# Mutating a minibinder against LptC

The target is the lipopolysaccharide export system protein LptC from Pasteurellaceae.

Target sequence: MALSDKIEHYTVNEQTLFTAPLVYLYPTTSNEKEQNPNQNVDFFSTQNWKLSANQARLTKDQILYLEGNVVVQSLTSDSRLQRIETESAVVNLKTQDMTSETQVKIKGKNFSSTGLKLVGNLRQQVATLKEQVKTYYEVSKQ

Starting binder sequence: QLEFDFNYSVRFDFNADDDDGAYPDMEYVPDDDEDLSEEEVEEKRKEFEEAKEELKEYLEEKKSQ

A model of the two together, with the target as the first chain:
């Protein structure tokens, strides 16, 4: 499910174009799992990802193309995967699959990694960096 | 900050049930664009796992200092 903070809407070729989009993802999006129309569920407390960029393009198939200062931020404070940064990305909003063909930085609690090209899934919290992979580790000090 | 370079495609799993919880699990994933035989892939996987064990030992040693 996606919400917008501030967007200028332009309809181009059956697609929606967003300037400075802000998109929120939820951990469960499948209808076949549960019926919860009358549950007292706080949707804002269950959001686990925030997506932002300079521009976005959304297709009818719920594929989100993000360009410029792409940031994927965890909303769960104790999450081990905290943040993904890149310049260009594609996110399938149904599956939460994410790809990037550009330089990517991944940040966790005491860990970060950079690489060229990403294939991953936000719901499963897995990410593969394809090329030029460097990892950075912090060792706790007292 | 410690830096380790991997000349491999690396999969990070941040949702693994690891009792330390400090670092993601890492796994070598063959790059689909590389023309590698099954033997070459297995040798790279072995090299990656050995490097991962050395890194784990190094990090544990530094935590105990």
């Amino acid at each position: 499910m996606a919400l917008s903070d501030k967007i200028e809407h332009y309809t181009v070729n059956e697609q929606t174009l967003f300037t400075a989009p802000l998109v929120y993802l939820y951990p469960t999006t499948s209808n076949e799992k549960e019926q919860n129309p009358n549950q007292n569920v706080d949707f804002f407390s269950t959001q686990n990802w925030k997506l932002s960029a300079n521009q976005a393009r959304l297709t009818k198939d719920q594929i989100l193309y993000l360009e410029g200062n792409v940031v994927v931020q965890s909303l769960t404070s104790d999450s081990r995967l905290q943040r993904i940064e890149t310049e260009s990305a594609v996110v399938n909003l149904k599956t939460q699959d994410m790809t990037s063909e550009t330089q990517v930085k991944i940040k966790g609690k005491n860990f970060s990694s950079t690489g060229l090209k990403l294939v991953g899934n936000l719901r499963q919290q897995v990410a593969t960096l394809k090329e030029q992979v460097k990892t950075y580790y912090e060792v706790s000090k007292q | 900050q410690l830096e380790f370079d991997f000349n491999y495609s690396v999969r990070f799993d941040f949702n693994a049930d690891d009792d330390d919880g400090a670092y993601p699990d890492m796994e070598y994933v063959p790059d689909d664009d590389e023309d590698l035989s099954e033997e070459e892939v297995e040798e790279k996987r072995k090299e990656f796992e050995e490097a991962k064990e050395e890194l784990k030992e190094y990090l544990e040693e530094k935590k105990s200092q």

All structures and effects on binding described here are computed predictions, not measurements.

## 1. F12H/L55F

The F12H/L55F change seems to hurt predicted binding. On the binder's second strand, F12 lies against target F111, S113, L129, V133 and T135. Histidine adds hydrogen bonds to S113 and the A127 backbone but loses V133 and T135, probably a poor trade in a largely hydrophobic site. The helix mutation, which keeps position 55 against target Y137, may also contribute. The starting design remains the parent sequence.

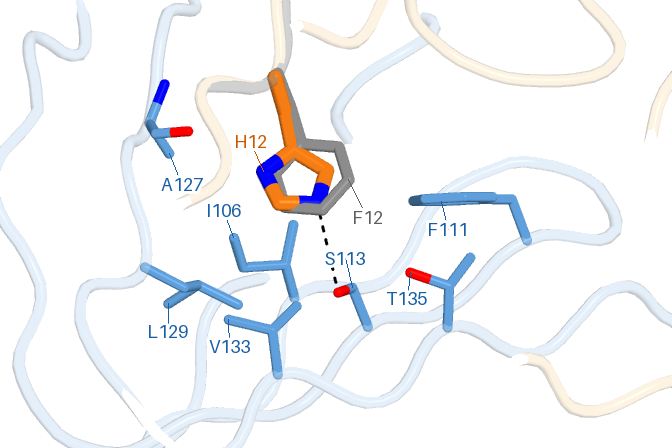
F12H near target F111, S113, A127 and L129, with the old side chain gray, the new one orange and target residues blue. In every panel, a dashed line is a polar contact in that particular model; the discussion ignores those that don't recur across predictions.

## 2. D17P

D17P, when placed in the parent sequence, favorably shifts predicted binding. The aspartate in this binder loop has no lasting contact with the target, whereas proline rests against target R80. Proline also restricts the backbone, so it may steady the loop as well. D17P is carried forward.

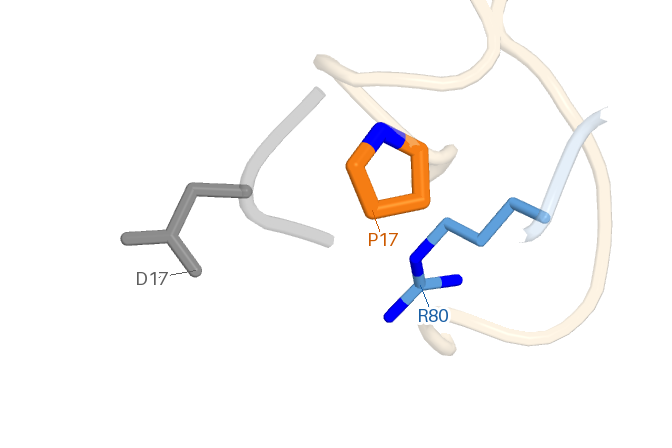
D17P beside target R80, with the old binder superimposed on the new pose.

## 3. Q1N/P24I

Once Q1N/P24I is in the sequence, affinity is expected to be lower. The binder's first residue moves from target Y136 to E138, while loop residue I24 keeps proline's contact with target F111 and adds a backbone hydrogen bond to Y137. However, the binder's first strand loses contacts with target K134 and T135. That loosening may explain the loss, though either mutation could cause it, and neither is kept.

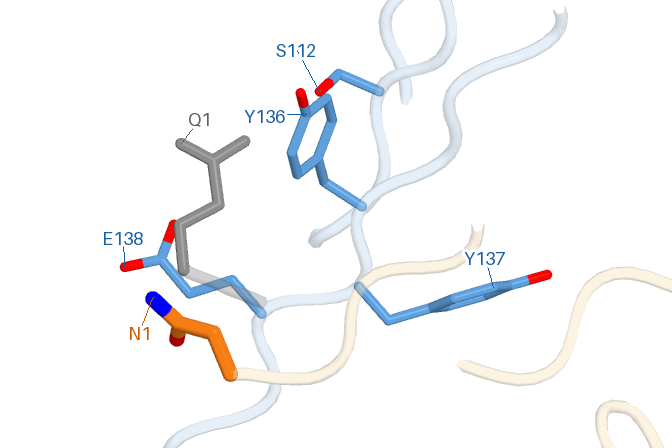
Q1N with target Y136, Y137 and E138.

## 4. L55I/K62L

With L55I/K62L in the binder helix, the predicted binding verdict is steady. Isoleucine meets target Y137 as leucine did, and L62 settles against target V139, which the lysine only grazes. The added hydrophobic contact brings no evident net gain, so the parent sequence stays.

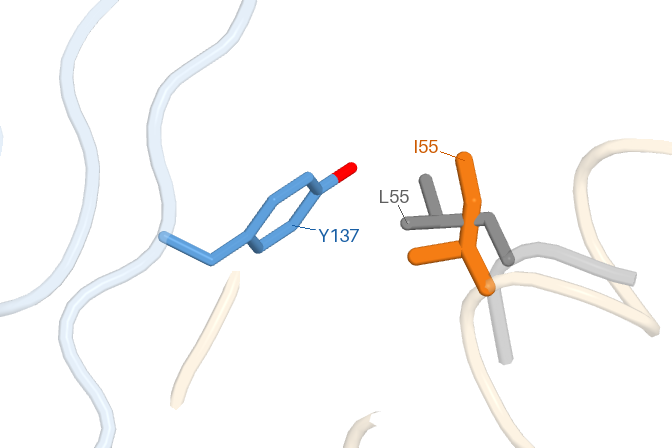
L55I next to target Y137.

## 5. D5E/Y23F

Per the model, binding after D5E/Y23F moves sharply downward relative to the parent sequence. On the first strand, glutamate preserves the charge and the contact with target K134. Binder loop residue Y23 touches target N110 and Y137 and hydrogen-bonds to the E138 backbone; phenylalanine retains only Y137. The missing hydroxyl is the likelier culprit, although this pair alone cannot establish that. Both mutations are dropped.

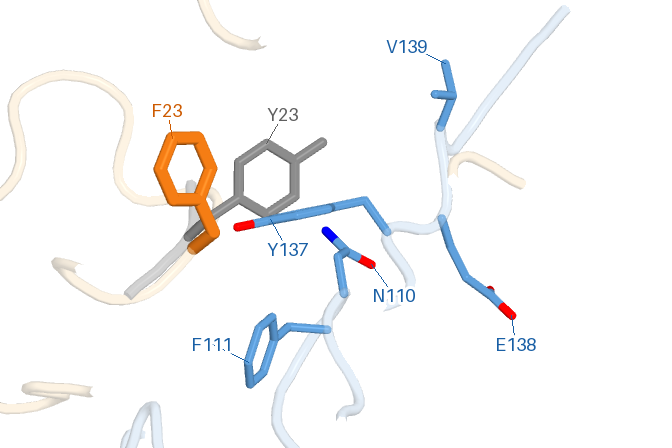
Y23F among target N110, F111, Y137 and E138.

## 6. Y23F

The Y23F variant's predicted affinity decreases steeply, so the previous loss does not require D5E. The ring still finds target Y137, along with F111, but the N110 contact and the hydrogen bond to the E138 backbone disappear again. I read the hydroxyl as an anchor that fixes this loop in a way the ring alone cannot. Tyrosine stays.

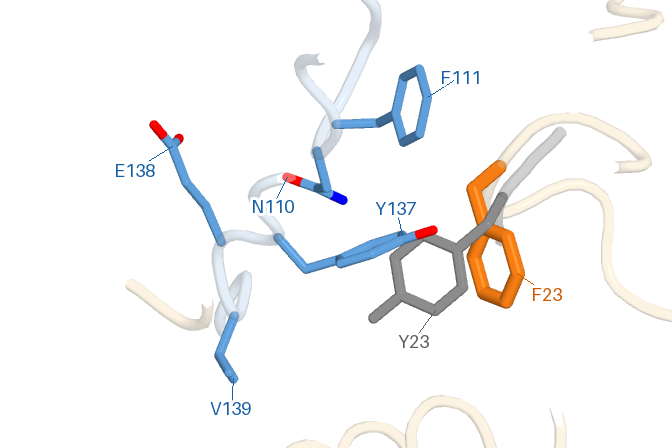
Y23F with target N110, F111, Y137 and E138.

## 7. F4Q/Y58W

The F4Q/Y58W change seems to help binding in the prediction. Q4 preserves the first strand's backbone pairing with target T135 and its contact with Y137, and adds a hydrogen bond to Y137. On the binder helix, Y58 has no persistent target contact, but the larger tryptophan reaches Y137, E138 and V139. Either the new polar bond or the broader packing could account for the gain, and both mutations join the parent sequence.

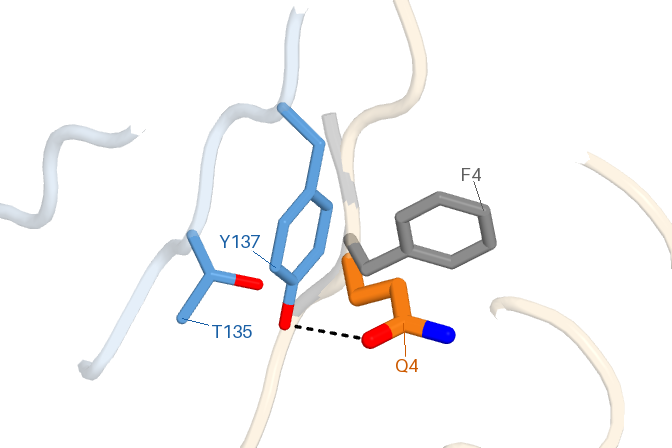
F4Q beside target T135 and Y137.

## 8. S9P/V10I

Placed in the parent sequence, S9P/V10I shifts modelled binding favorably. Proline, in the loop leading into the binder's second strand, gives up serine's hydrogen bonds to the target K130 backbone but stays against that residue. I10, like valine, pairs with the target L129 backbone and touches V133. The contacts do not explain the gain; a stiffer loop or a fuller hydrophobic fit might. Both mutations are carried forward.

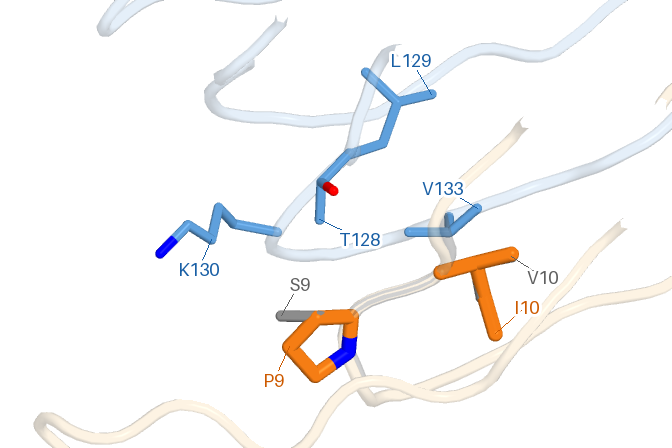
S9P and V10I with target T128, L129, K130 and V133.

## 9. F14T

With F14T in the sequence, affinity is expected to be much lower. Just past the binder's second strand, F14 nestles among target R80, L81, I106, F111 and Q125. Threonine keeps R80 and L81 and makes extra hydrogen bonds to Q125, but no longer reaches I106 or F111. Those polar bonds apparently cannot replace a ring that spans the hydrophobic pocket, so F14 is retained.

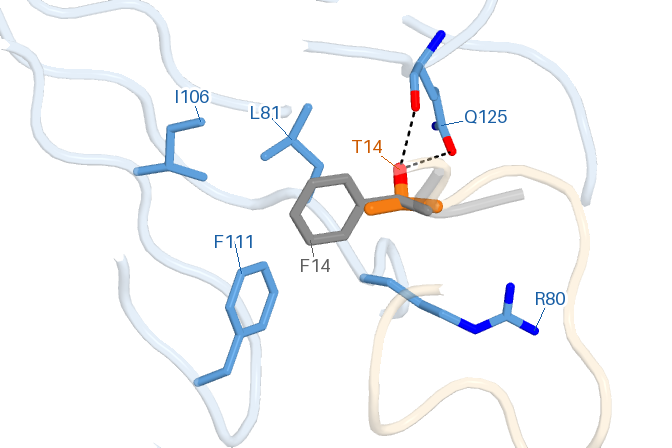
F14T among target R80, L81, I106, F111 and Q125.

## 10. I10Q

For I10Q, the computed verdict on binding is much worse. Glutamine maintains the pairing with target L129 and the contact with V133, but binder F6 loses target V133 and T135, and binder Q4 loses its hydrogen bond to Y137. A polar, flexible side chain here probably unsettles the hydrophobic packing that supports the neighboring strand. The parent sequence keeps isoleucine.

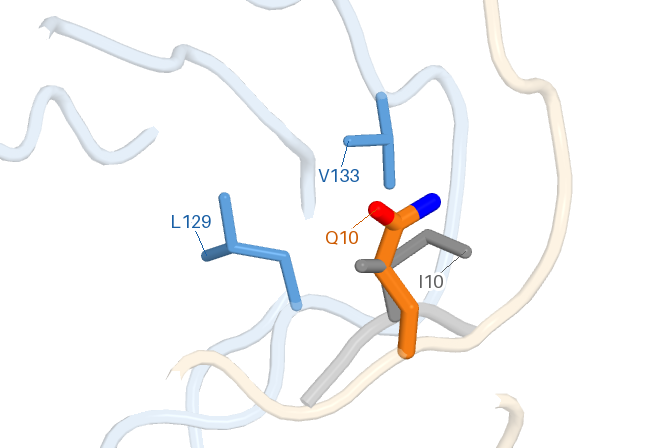
I10Q near target L129 and V133.

## 11. Q1Y/P17N

After Q1Y/P17N, the model moves binding downward from the parent sequence. Binder Q1 only brushes target Y137 and E138, whereas tyrosine lies against Y136. In the loop, asparagine loses proline's contact with target R80. Since proline helped on its own in variant 2, its removal is a plausible cause, though Q1Y may share the responsibility. Neither mutation is adopted.

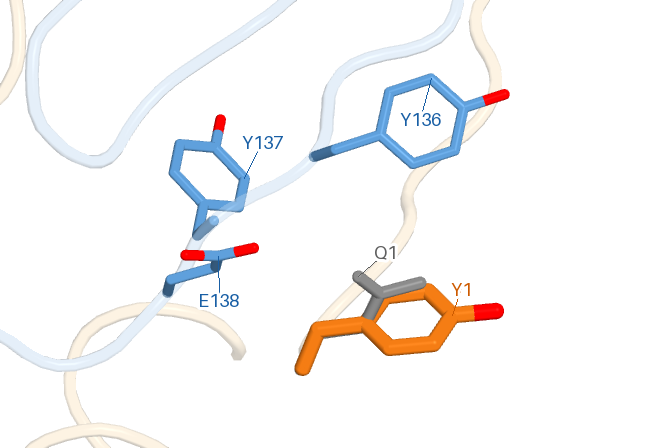
Q1Y with target Y136, Y137 and E138.

## 12. F6N/F14I

The F6N/F14I variant's computed affinity decreases drastically. The model cannot place this binder reliably, so its new contacts cannot be read. In the parent sequence, F6 on the first strand covers target V133 and T135, and F14 occupies the pocket containing target I106 and F111. Removing both rings presumably strips away too much hydrophobic surface, but their shares cannot be separated. Both phenylalanines stay.

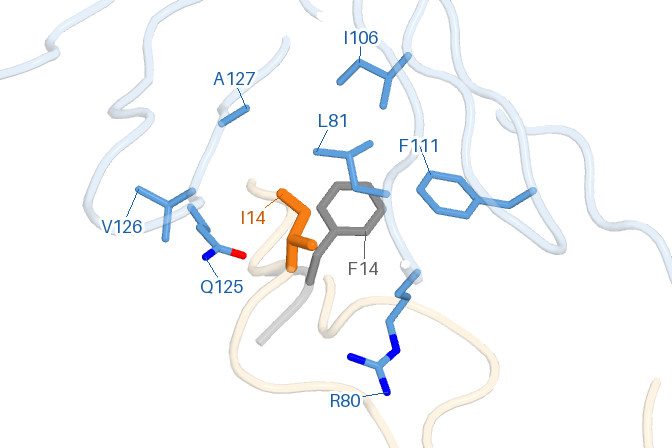
F14I with target R80, L81, I106, F111 and Q125.

## 13. I10V/Y23N

The I10V/Y23N change appears to hurt predicted binding. Valine restores the starting residue and keeps the contacts with target L129 and V133. N23 only skims target N110, F111 and Y137, and lacks the hydrogen bond to the E138 backbone. Asparagine is polar but probably too short to stand in for tyrosine, although the reversion at position 10 may also have a cost. The parent sequence is unchanged.

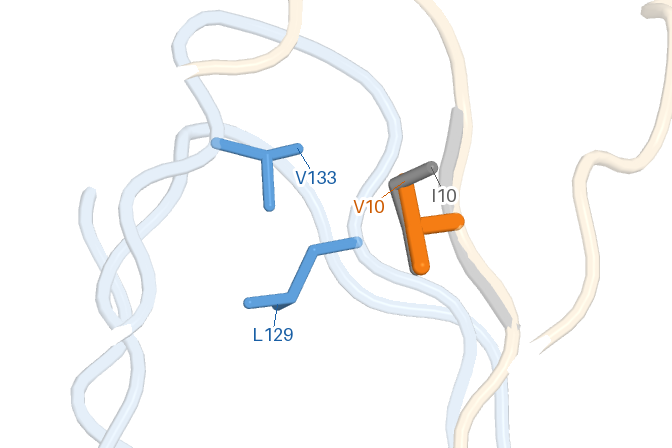
I10V beside target L129 and V133.

## 14. Q1G/A22E

Q1G/A22E, introduced into the parent sequence, shifts predicted binding favorably. Glycine replaces a glancing contact at the binder's N-terminus with a backbone hydrogen bond to target E138. Loop residue A22 scarcely reaches target K109, whereas glutamate lies against N110 and hydrogen-bonds to N110 and S140. Its longer side chain seems well suited to these polar loops, but the gain belongs to the pair, and both are carried forward.

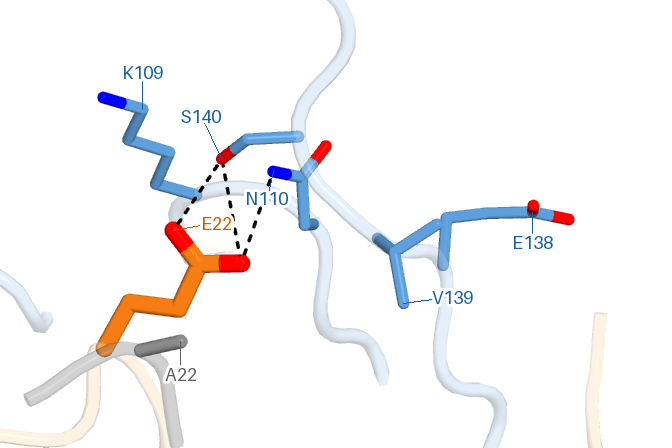
A22E among target K109, N110, E138 and S140.

## 15. D5P

Once D5P is in the sequence, affinity is expected to be essentially unchanged. Aspartate lies against target K134, while proline makes only slight contact with V133 and K134. Proline often disrupts strands, but here binder Q4 even gains a backbone hydrogen bond to target T135. The aspartate's charge therefore seems dispensable, though with no clear gain D5 stays.

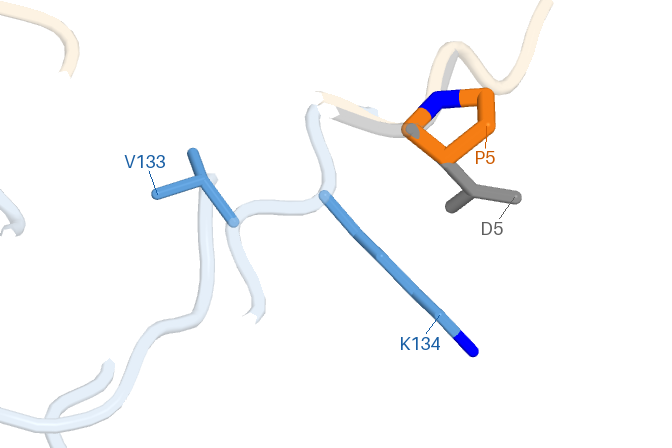
D5P near target V133 and K134.

## 16. E3H

With E3H in the binder, the modelled verdict is steady binding. Histidine rests against target Y136 as glutamate does, suggesting that this first-strand position does not depend on a negative charge. Binder E22 loses its packing against target N110 without evident penalty. E3H is not kept.

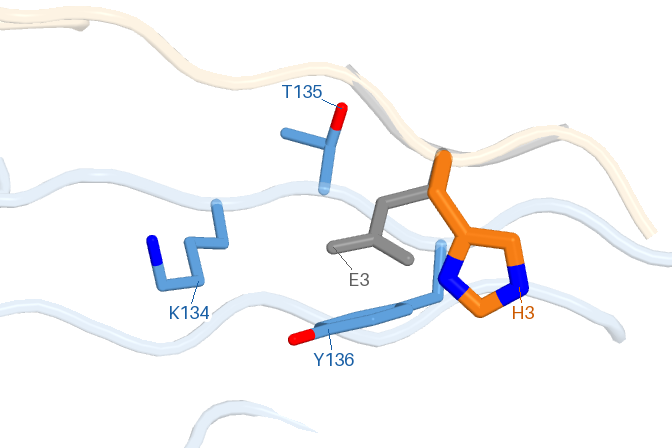
E3H with target K134, T135 and Y136.

## The final design

The best design is variant 14, which carries Q1G/F4Q/S9P/V10I/D17P/A22E/Y58W. It is predicted to bind far better than the starting design, with a confidently modelled interface.

Final binder sequence: GLEQDFNYPIRFDFNAPDDDGEYPDMEYVPDDDEDLSEEEVEEKRKEFEEAKEELKEWLEEKKSQ

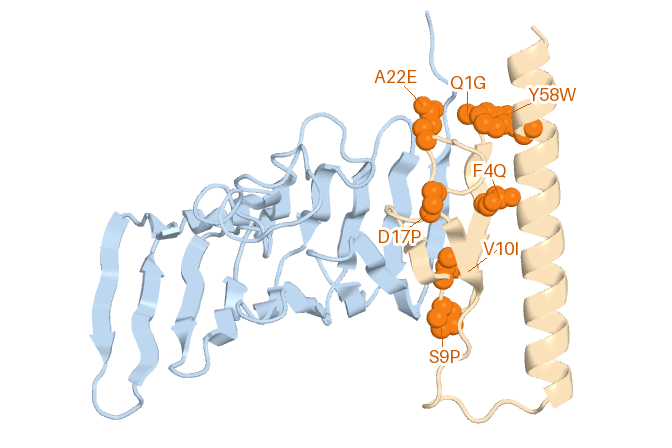
The final complex, with the target pale blue, the binder pale orange and side chains that differ from the start shown as orange spheres.

## What LptC wants from a binder

The predictions favor a binder that pairs its backbone with the target's strands: binder residues 2, 4 and 6 with target Y137, T135 and V133, and residues 10, 12 and 14 with L129, A127 and Q125. Hydrophobic side chains reinforce that pairing. The clearest preferences are a large ring at 14, reaching target I106 and F111, and an aliphatic residue at 10, against V133. Phenylalanine also looks preferable at 6 and 12, although those positions were only mutated in pairs.

Outside the strands, the predictions strongly favor tyrosine at binder position 23, with its hydroxyl bonded to the target E138 backbone. Proline at 17 is favored too, though its R80 contact does not persist in the final model. Q4 with W58 around target Y137, P9 with I10, and G1 with E22 are each supported as pairs. Binder positions 3, 5, 55 and 62 appear more tolerant.

The main things to avoid are removing the Y23 hydroxyl and putting polar residues into the hydrophobic contacts at 10 and 14. At position 14 especially, extra hydrogen bonds do not make up for lost packing in predicted affinity.